# Substitutions in a minibinder against a bacterial DUF1573 domain-containing protein

Target, a bacterial DUF1573 domain-containing protein (possibly a single domain of it): MKIKHCRELIITLISLTFFISCDYGTKKIAKSEISDKEYDFGEISISDSIVHSFFIKNSSTTPLKIYEVASSCGCTTTNFTKTNIGLNEHASIQVVFKPDRKGYIEKSIIVETNTDPPFNVFYLKGIVK

Starting minibinder, 77 residues: NPPETPLEREVRETIEYLIERLERAARRGGEKRRAVERLLRRLLRFRRYVRENPEIPAHVHEFGVRAFEREINRLLD

This is the structural model for those sequences.
Amino acid sequence: MKIKHCRELIITLISLTFFISCDYGTKKIAKSEISDKEYDFGEISISDSIVHSFFIKNSSTTPLKIYEVASSCGCTTTNFTKTNIGLNEHASIQVVFKPDRKGYIEKSIIVETNTDPPFNVFYLKGIVK
Amino acid sequence: NPPETPLEREVRETIEYLIERLERAARRGGEKRRAVERLLRRLLRFRRYVRENPEIPAHVHEFGVRAFEREINRLLD
């Protein structure tokens, strides 16, 4: 009984340790809170530009990182927080939009983080006259 | 459910191609193995995201694919 149960416990412990090590080595996932995924800049002239920042709050004790920001063409440029952020801190994504056409505009910005969901889409909307 | 559009197919196939490319690089090993494995994990998360968010237009997902493609090229080239 005792030797057999100890051997089974050791095998189980080794399996659990291996499982914990595998999980520990594969990922760390933070939680995010995002209050606004859209910004409506209203009406602007084609000679104007827009500067707007979107924010991602870390609502977890796991450090939150922005891995990458992807956006539509060169009429939209982005700069983002490169460092890990802690609990209750905010990461920012600054978007600079310079219009290249008149009419209704909707530009998409994809942000990759170590969160679930790992990708969030932000929208810049408005009318260029 | 509507059939997959040509752009949706291109996005999906490009993702699979990039996954295969990273898997081959990881099997070769070398100094970059850990970086390759980290990037592969991120790309697998992107594939899941695309599958779970079909309501997002395909050209938006394409922006993500192109960002991964550029990053992979920088790492492997």
């Amino acid at each position: 009984m005792k030797i057999k149960h100890c051997r089974e416990l050791i095998i189980t412990l080794i399996s659990l340790t291996f499982f914990i090590s595998c999980d520990y080595g594969t990922k760390k996932i933070a939680k995010s809170e995002i209050s606004d995924k859209e910004y409506d800049f209203g009406e602007i002239s084609i000679s104007d530009s827009i500067v707007h920042s979107f924010f991602i709050k870390n609502s977890s004790t796991t450090p939150l990182k922005i891995y990458e920001v992807a956006s539509s063409c060169g009429c939209t440029t982005t700069n983002f927080t490169k460092t890990n952020i802690g609990l209750n801190e905010h990461a920012s994504i600054q978007v600079v939009f310079k219009p290249d056409r008149k009419g209704y505009i909707e530009k998409s910005i994809i942000v990759e983080t170590n969160t679930d969901p790992p990708f969030n889409v932000f929208y810049l909307k408005g009318i260029v006259k | 459910n509507p059939p997959e559009t040509p752009l949706e197919r291109e996005v999906r196939e490009t993702i699979e191609y990039l996954i295969e490319r990273l898997e081959r690089a990881a099997r070769r090993g070398g100094e970059k193995r850990r970086a390759v494995e980290r990037l592969l994990r991120r790309l697998l998360r992107f594939r899941r995201y695309v599958r779970e968010n079909p309501e997002i237009p395909a050209h938006v997902h394409e922006f993500g694919v192109r960002a991964f493609e550029r990053e992979i090229n920088r790492l492997l080239d």

The binder met a surface of target strands and loops with its second and third helices. From helix 2, R42 lay against target Y67 and formed a salt bridge with target E112, R45 reached target T115 and P118, and F46 and Y49 rested on target F119. From helix 3, V60 sat on target strand residues S108, I110 and V121, F63 covered target S71 and S72, and F68 joined the rings around target F119.

All structures and binding outcomes described here were predicted by computer, not measured. Each variant carried one substitution in the working design, meaning the best binder up to that point, and was compared with it.

## R45I

Binder R45, in helix 2, hydrogen-bonded to the backbone of target T115 and leaned on target P118. Replacing it with isoleucine was predicted to weaken binding greatly, and the variant could not be placed reliably on the target. Isoleucine has no side-chain hydrogen-bond donor, and the loss of arginine's polar, charged tip may have been responsible.

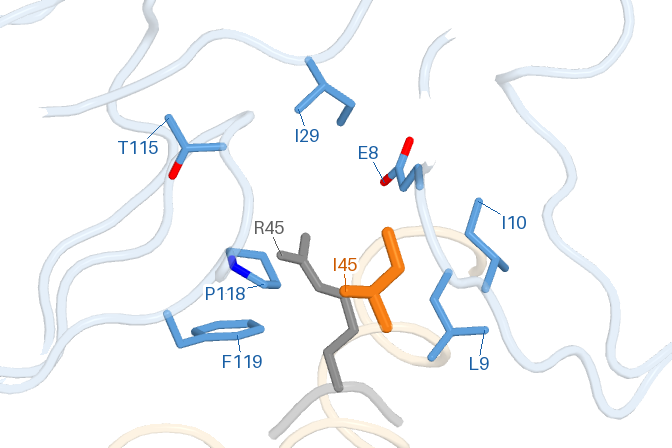
R45I, with the old side chain in gray, the new one in orange and target residues, including T115, P118 and F119, in blue. The close-ups each come from a single predicted structure, whose polar contacts are dashed; the description keeps to bonds found in a majority of the models.

## G64M

Binder G64, in helix 3, only grazed target I110. Methionine at this position was predicted to strengthen binding greatly, and the variant became the working design. The new side chain lay against target E68, I110 and F119, probably filling a space that glycine had left empty. Methionine also favors a helix more than glycine does. Elsewhere, binder I56, F63 and A67 gained contacts with target V121, A70 and E68, respectively, while binder R45 left target P118.

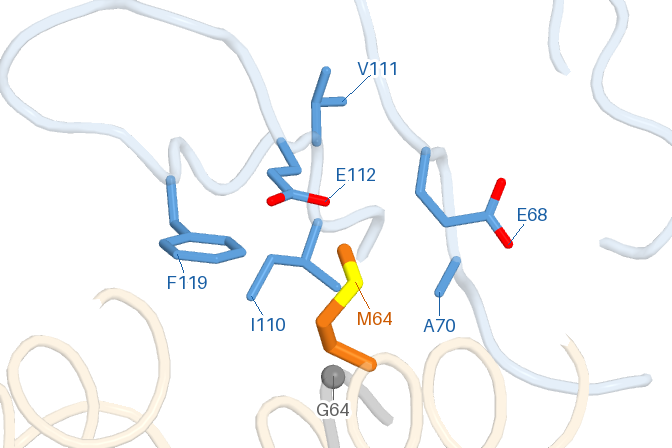
G64M among target E68, A70, I110, E112 and F119.

## R45A

In the new working design, binder R45 made only marginal contact with target F119. Shortening it to alanine was predicted to weaken binding sharply. A45 skimmed target P118 and F119, and the binder shifted: its H59 and V60 met target S72, while its V60 left target V121 and its F63 left target A70. Arginine may have helped to orient the binder, although its sparse contacts did not explain so large an effect.

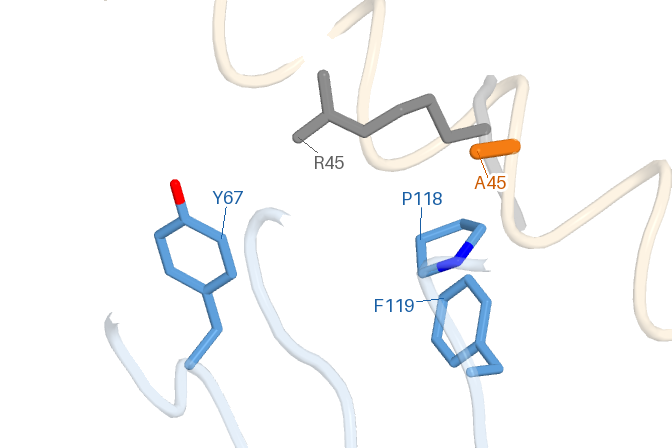
R45A near target Y67, P118 and F119.

## F46H

Binder F46, which rested on target F119 from helix 2, was changed to histidine. Predicted binding was essentially unchanged, and the working design kept phenylalanine. H46 still met target F119, and binder M64 gained a contact with target E112. A flat aromatic ring appeared sufficient here, even a smaller and more polar one.

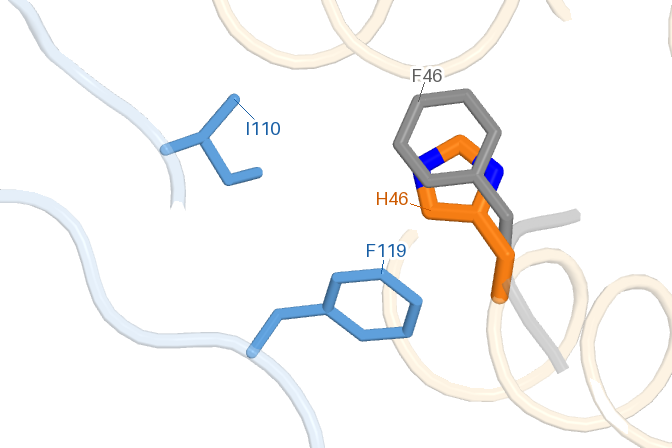
F46H beside target I110 and F119.

## M64A

Alanine replaced binder M64, which spanned target E68, I110 and F119. The substitution was predicted to weaken binding substantially. A64 reached only target I110, and the contacts that binder I56, F63 and A67 had gained with methionine disappeared. Because alanine also favors helices, methionine's benefit probably came mainly from filling space at the interface.

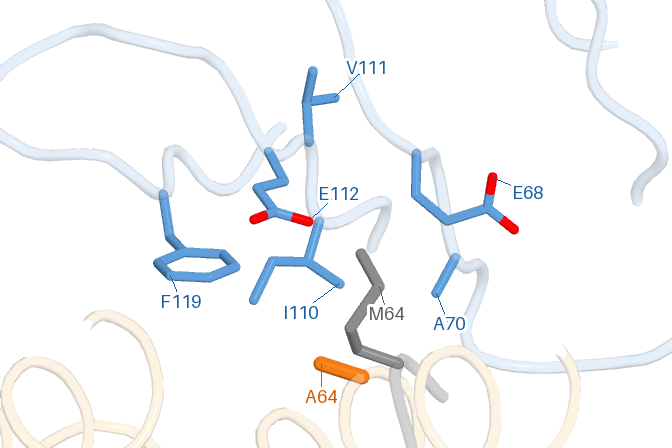
M64A with target E68, I110 and F119 nearby.

## V60L

Binder V60, seated on target S108, I110 and V121, was enlarged to leucine. Binding was predicted to weaken markedly. L60 kept target S108 and I110 but lost V121, and binder I56 and F63 parted from target V121 and A70, respectively. The longer side chain may have propped the helix away from a surface that compact valine fitted closely.

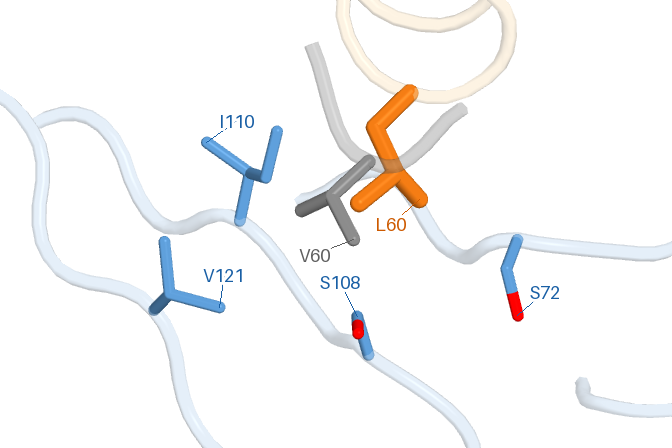
V60L among target S72, S108, I110 and V121.

## F46M

This variant exchanged the ring of binder F46, a partner of target F119, for methionine. The change was predicted to weaken binding severely, and no dependable bound arrangement emerged. Since histidine had been tolerated, the position seemed to depend more on a rigid, flat shape than on hydrophobicity alone.

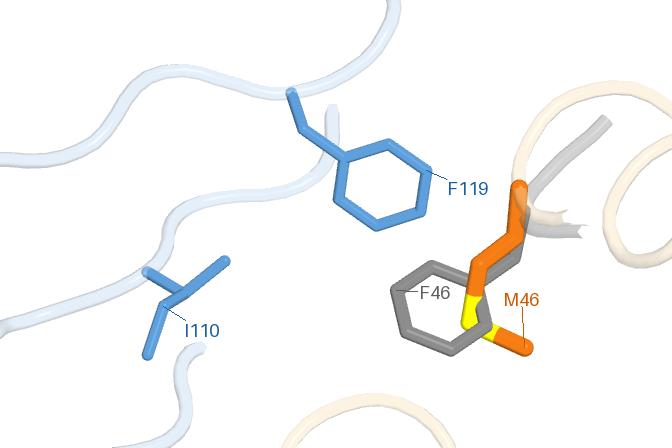
F46M next to target I110 and F119.

## R45F

Phenylalanine was introduced in place of binder R45, which just brushed target F119. It was predicted to weaken binding greatly. F45 made similarly faint contact with target F119, and the binder moved on the target. Small, branched and aromatic nonpolar residues had all fared poorly here, suggesting a role for arginine's charge or polarity that direct contacts did not reveal.

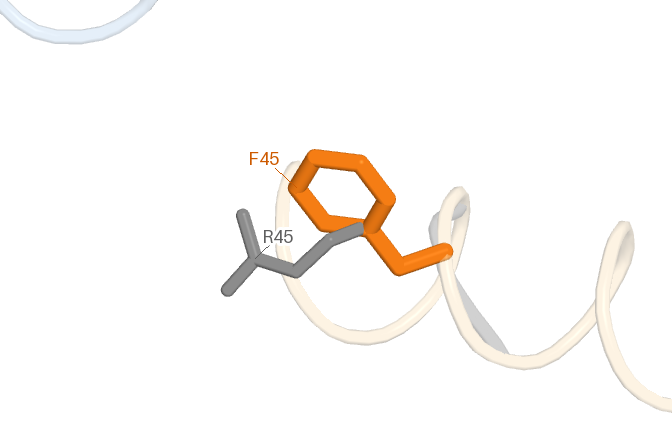
R45F, with the earlier binder superimposed on the new pose and no target residue close enough to be drawn.

## M64E

Binder M64, in contact with target E68, I110 and F119, was changed to glutamate. A large weakening of binding was predicted, and the binder's position became uncertain. Glutamate approaches methionine in length, but it would probably bury a negative charge against nonpolar side chains and close to the target's acidic E68 and E112.

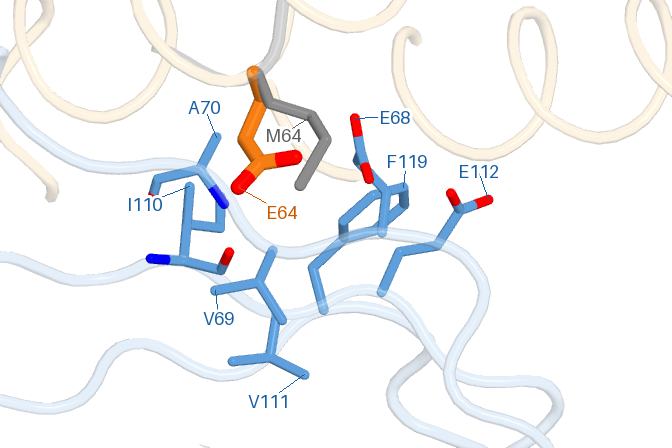
M64E superimposed on the working design's pose, with target E68, I110, E112 and F119.

## F46L

Leucine took the place of binder F46 opposite target F119. This was predicted to weaken binding considerably. L46 still touched target F119, but binder I56 lost target V121 and binder V60 lost target I110, while binder R45 and F68 picked up target P118 and E112, respectively. Like methionine, leucine lacks a flat ring, which may have been needed to seat the wider interface.

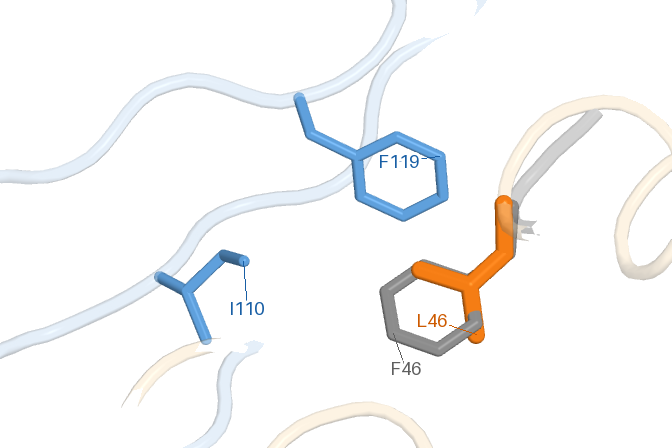
F46L alongside target I110 and F119.

## F63Y

Binder F63 lay over target A70, S71 and S72, and substitution with tyrosine added a hydroxyl to its ring. Predicted binding stayed about the same, so the substitution was not carried forward. Y63 touched the same target residues, and its hydroxyl apparently found neither a useful partner nor an obstacle.

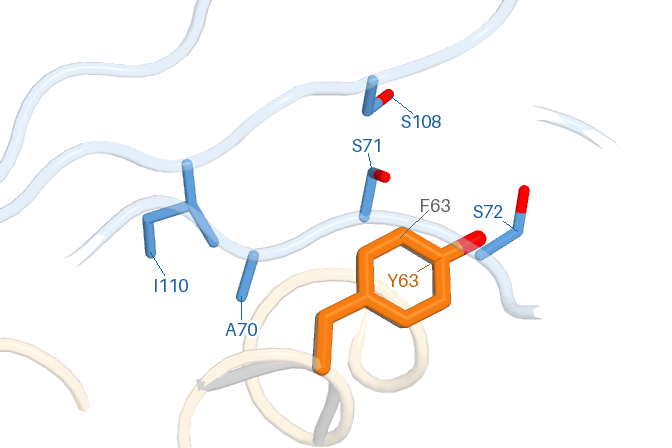
F63Y near target A70, S71 and S72.

## F68M

Binder F68, which met target F119 from helix 3, was replaced with methionine. The variant was predicted to bind much more weakly. M68 maintained the contact with target F119, and binder R45 regained target P118, so the contacts alone offered no explanation. A flexible chain may have been a poor substitute for ring-to-ring packing.

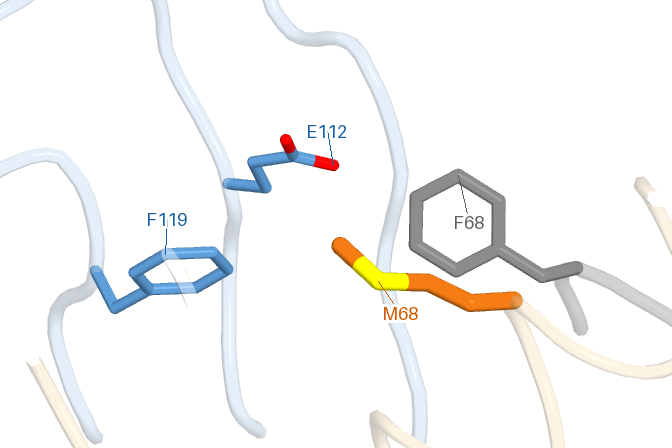
M68 and the F68 it replaced, beside target E112 and F119.

## V60M

Methionine was substituted for binder V60, the neighbor of target S108, I110 and V121. It was predicted to weaken binding sharply. M60 spread over target S71, S72, S108 and I110, and the binder shifted. Binder H59 gained a hydrogen bond to the backbone of target S72, but binder F63 left target S71 and S72, and binder F68 left target F119. As with leucine, extra length at position 60 seemed to come at the expense of packing elsewhere.

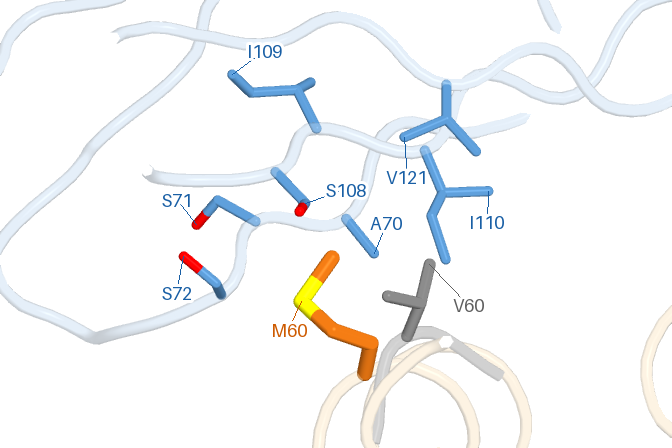
V60M among target S71, S72, S108, I110 and V121.

## R42W

Binder R42 lay along target Y67 and E112 and formed a salt bridge with the latter. Changing it to tryptophan was predicted to weaken binding severely, and no reliable complex was obtained. Tryptophan cannot pair with glutamate by charge, so the missing salt bridge was a likely cause, although the bulk of the ring may also have contributed.

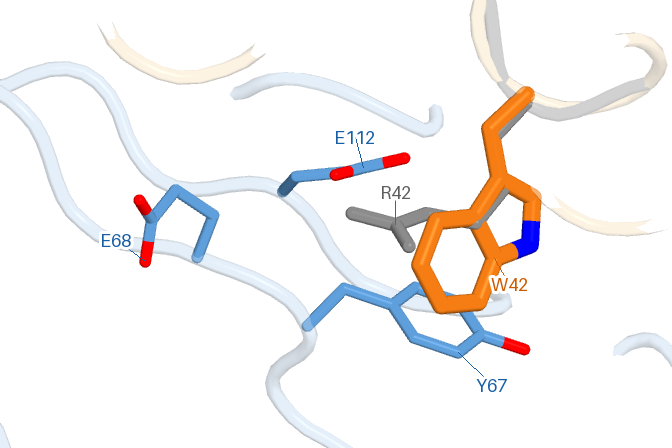
R42W superimposed on the working design's pose, with target Y67, E68 and E112.

## F68S

Serine replaced the ring of binder F68, which bore against target F119. Binding was predicted to weaken greatly, and the variant had no well-defined position on the target. A small polar side chain probably left this side of target F119 uncovered and may also have destabilized helix 3.

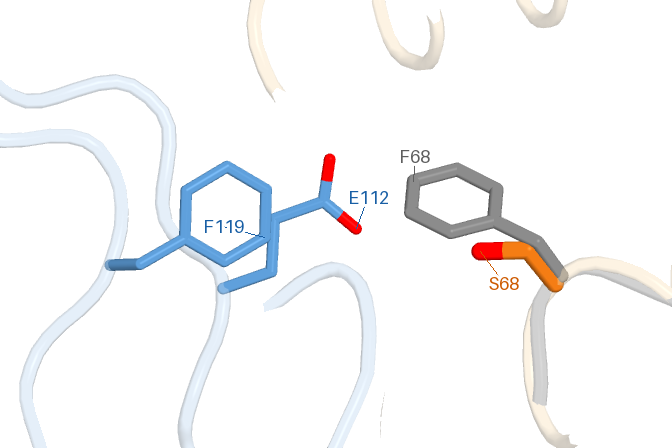
F68S overlaid on the working design's pose, near target E112 and F119.

## F68H

In this variant, binder F68 gave way to histidine opposite target F119. The substitution was predicted to weaken binding substantially, leaving the bound arrangement in doubt. Histidine had sufficed at binder position 46, facing the same target residue. Taken with the methionine and serine variants, this suggested that position 68 needed a ring that was also large and nonpolar.

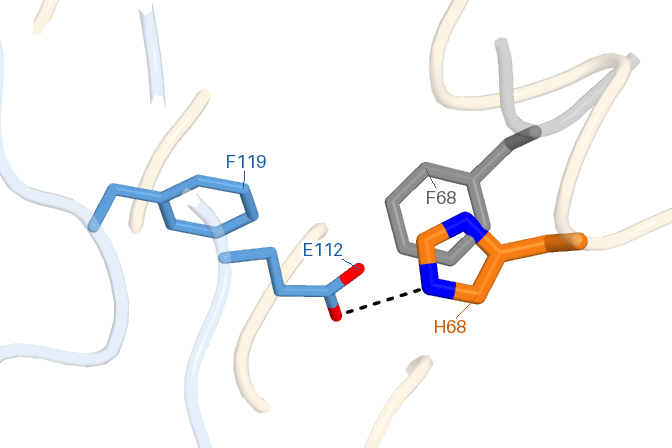
F68H with target E112 and F119.

## F63H

Binder F63, resting on target A70, S71 and S72, was changed to histidine. Little difference in binding was predicted, and the working design stayed as it was. H63 kept those contacts and formed hydrogen bonds with target S108 and with the side chain and backbone of target S72, while binder I56 lost target V121. The new bonds may only have repaid the cost of removing water from these polar groups.

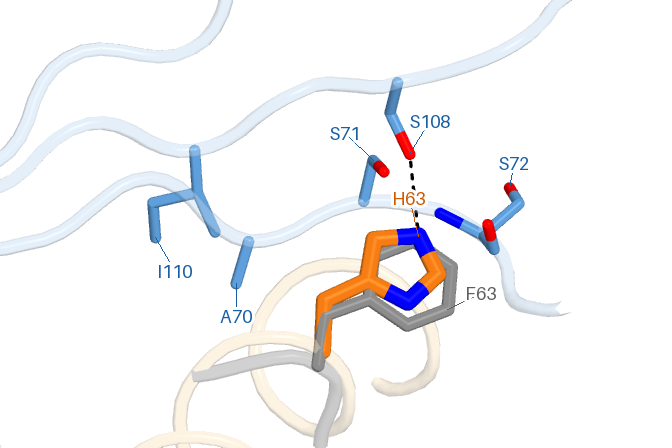
F63H among target A70, S71, S72 and S108.

## M64L

Leucine was placed at binder position 64, where methionine bridged target E68, I110 and F119. This was predicted to weaken binding markedly. L64 touched target A70 and I110 but no longer E68 or F119. The binder shifted, with its V60 moving from target S108 and V121 toward S72. Together with the glycine, alanine and glutamate results, this pointed to a need for a long, unbranched, nonpolar side chain.

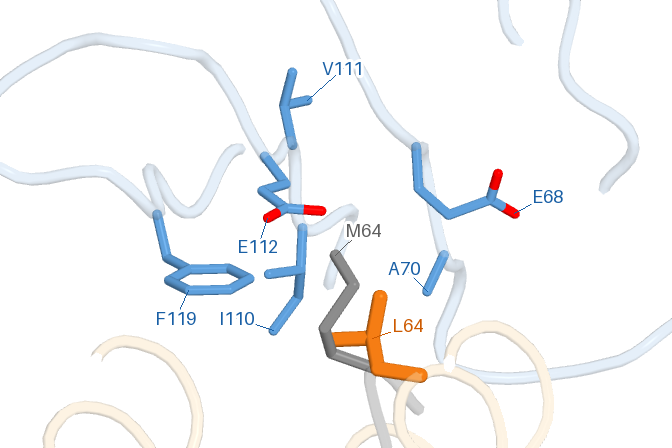
M64L near target E68, A70, I110 and F119.

## F63A

Binder F63, whose ring covered target A70, S71 and S72, was cut back to alanine. The substitution was predicted to strengthen binding, and this variant became the working design. A63 still touched target A70 and S71 but not S72, and binder I56 lost target V121. These changes did not account for the gain. Since all three rings tried here behaved alike, a small, helix-favoring residue may simply have sat more comfortably against this part of the target.

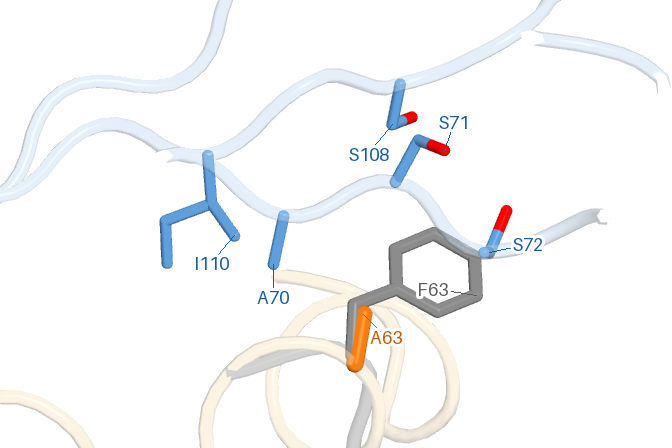
F63A beside target A70, S71 and S72.

## The design with G64M and F63A

The best design overall carried G64M and F63A and was predicted to bind far more strongly than the starting minibinder. Its interface was modelled with confidence.

Final sequence: NPPETPLEREVRETIEYLIERLERAARRGGEKRRAVERLLRRLLRFRRYVRENPEIPAHVHEAMVRAFEREINRLLD

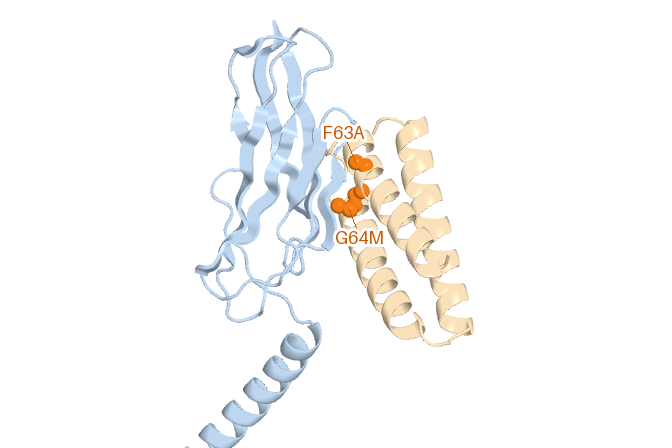
The final complex, with the target in pale blue, the binder in pale orange and the side chains that differ from the start as orange spheres.

## What the predictions favored for this target

The predictions favored a closely fitted nonpolar core over target I110 and F119. On the binder, this meant a long, unbranched methionine at position 64, a compact valine at 60, phenylalanine at 68, and a flat ring, either phenylalanine or histidine, at 46. Binder Y49 also met target F119 but was never varied.

Around that core, the predictions favored arginine at binder position 42, paired with target E112, and at 45, despite its sparse contacts. Alanine was preferred to a ring at binder position 63, opposite target A70 and S71. Binder E71 remained near the like charge of target E68, a possible repulsion that was not tested.

The binder changes to avoid, as modelled, were short, branched or acidic residues at 64, longer ones at 60, nonaromatic ones at 46, flexible or polar ones at 68, and nonpolar replacements for either arginine.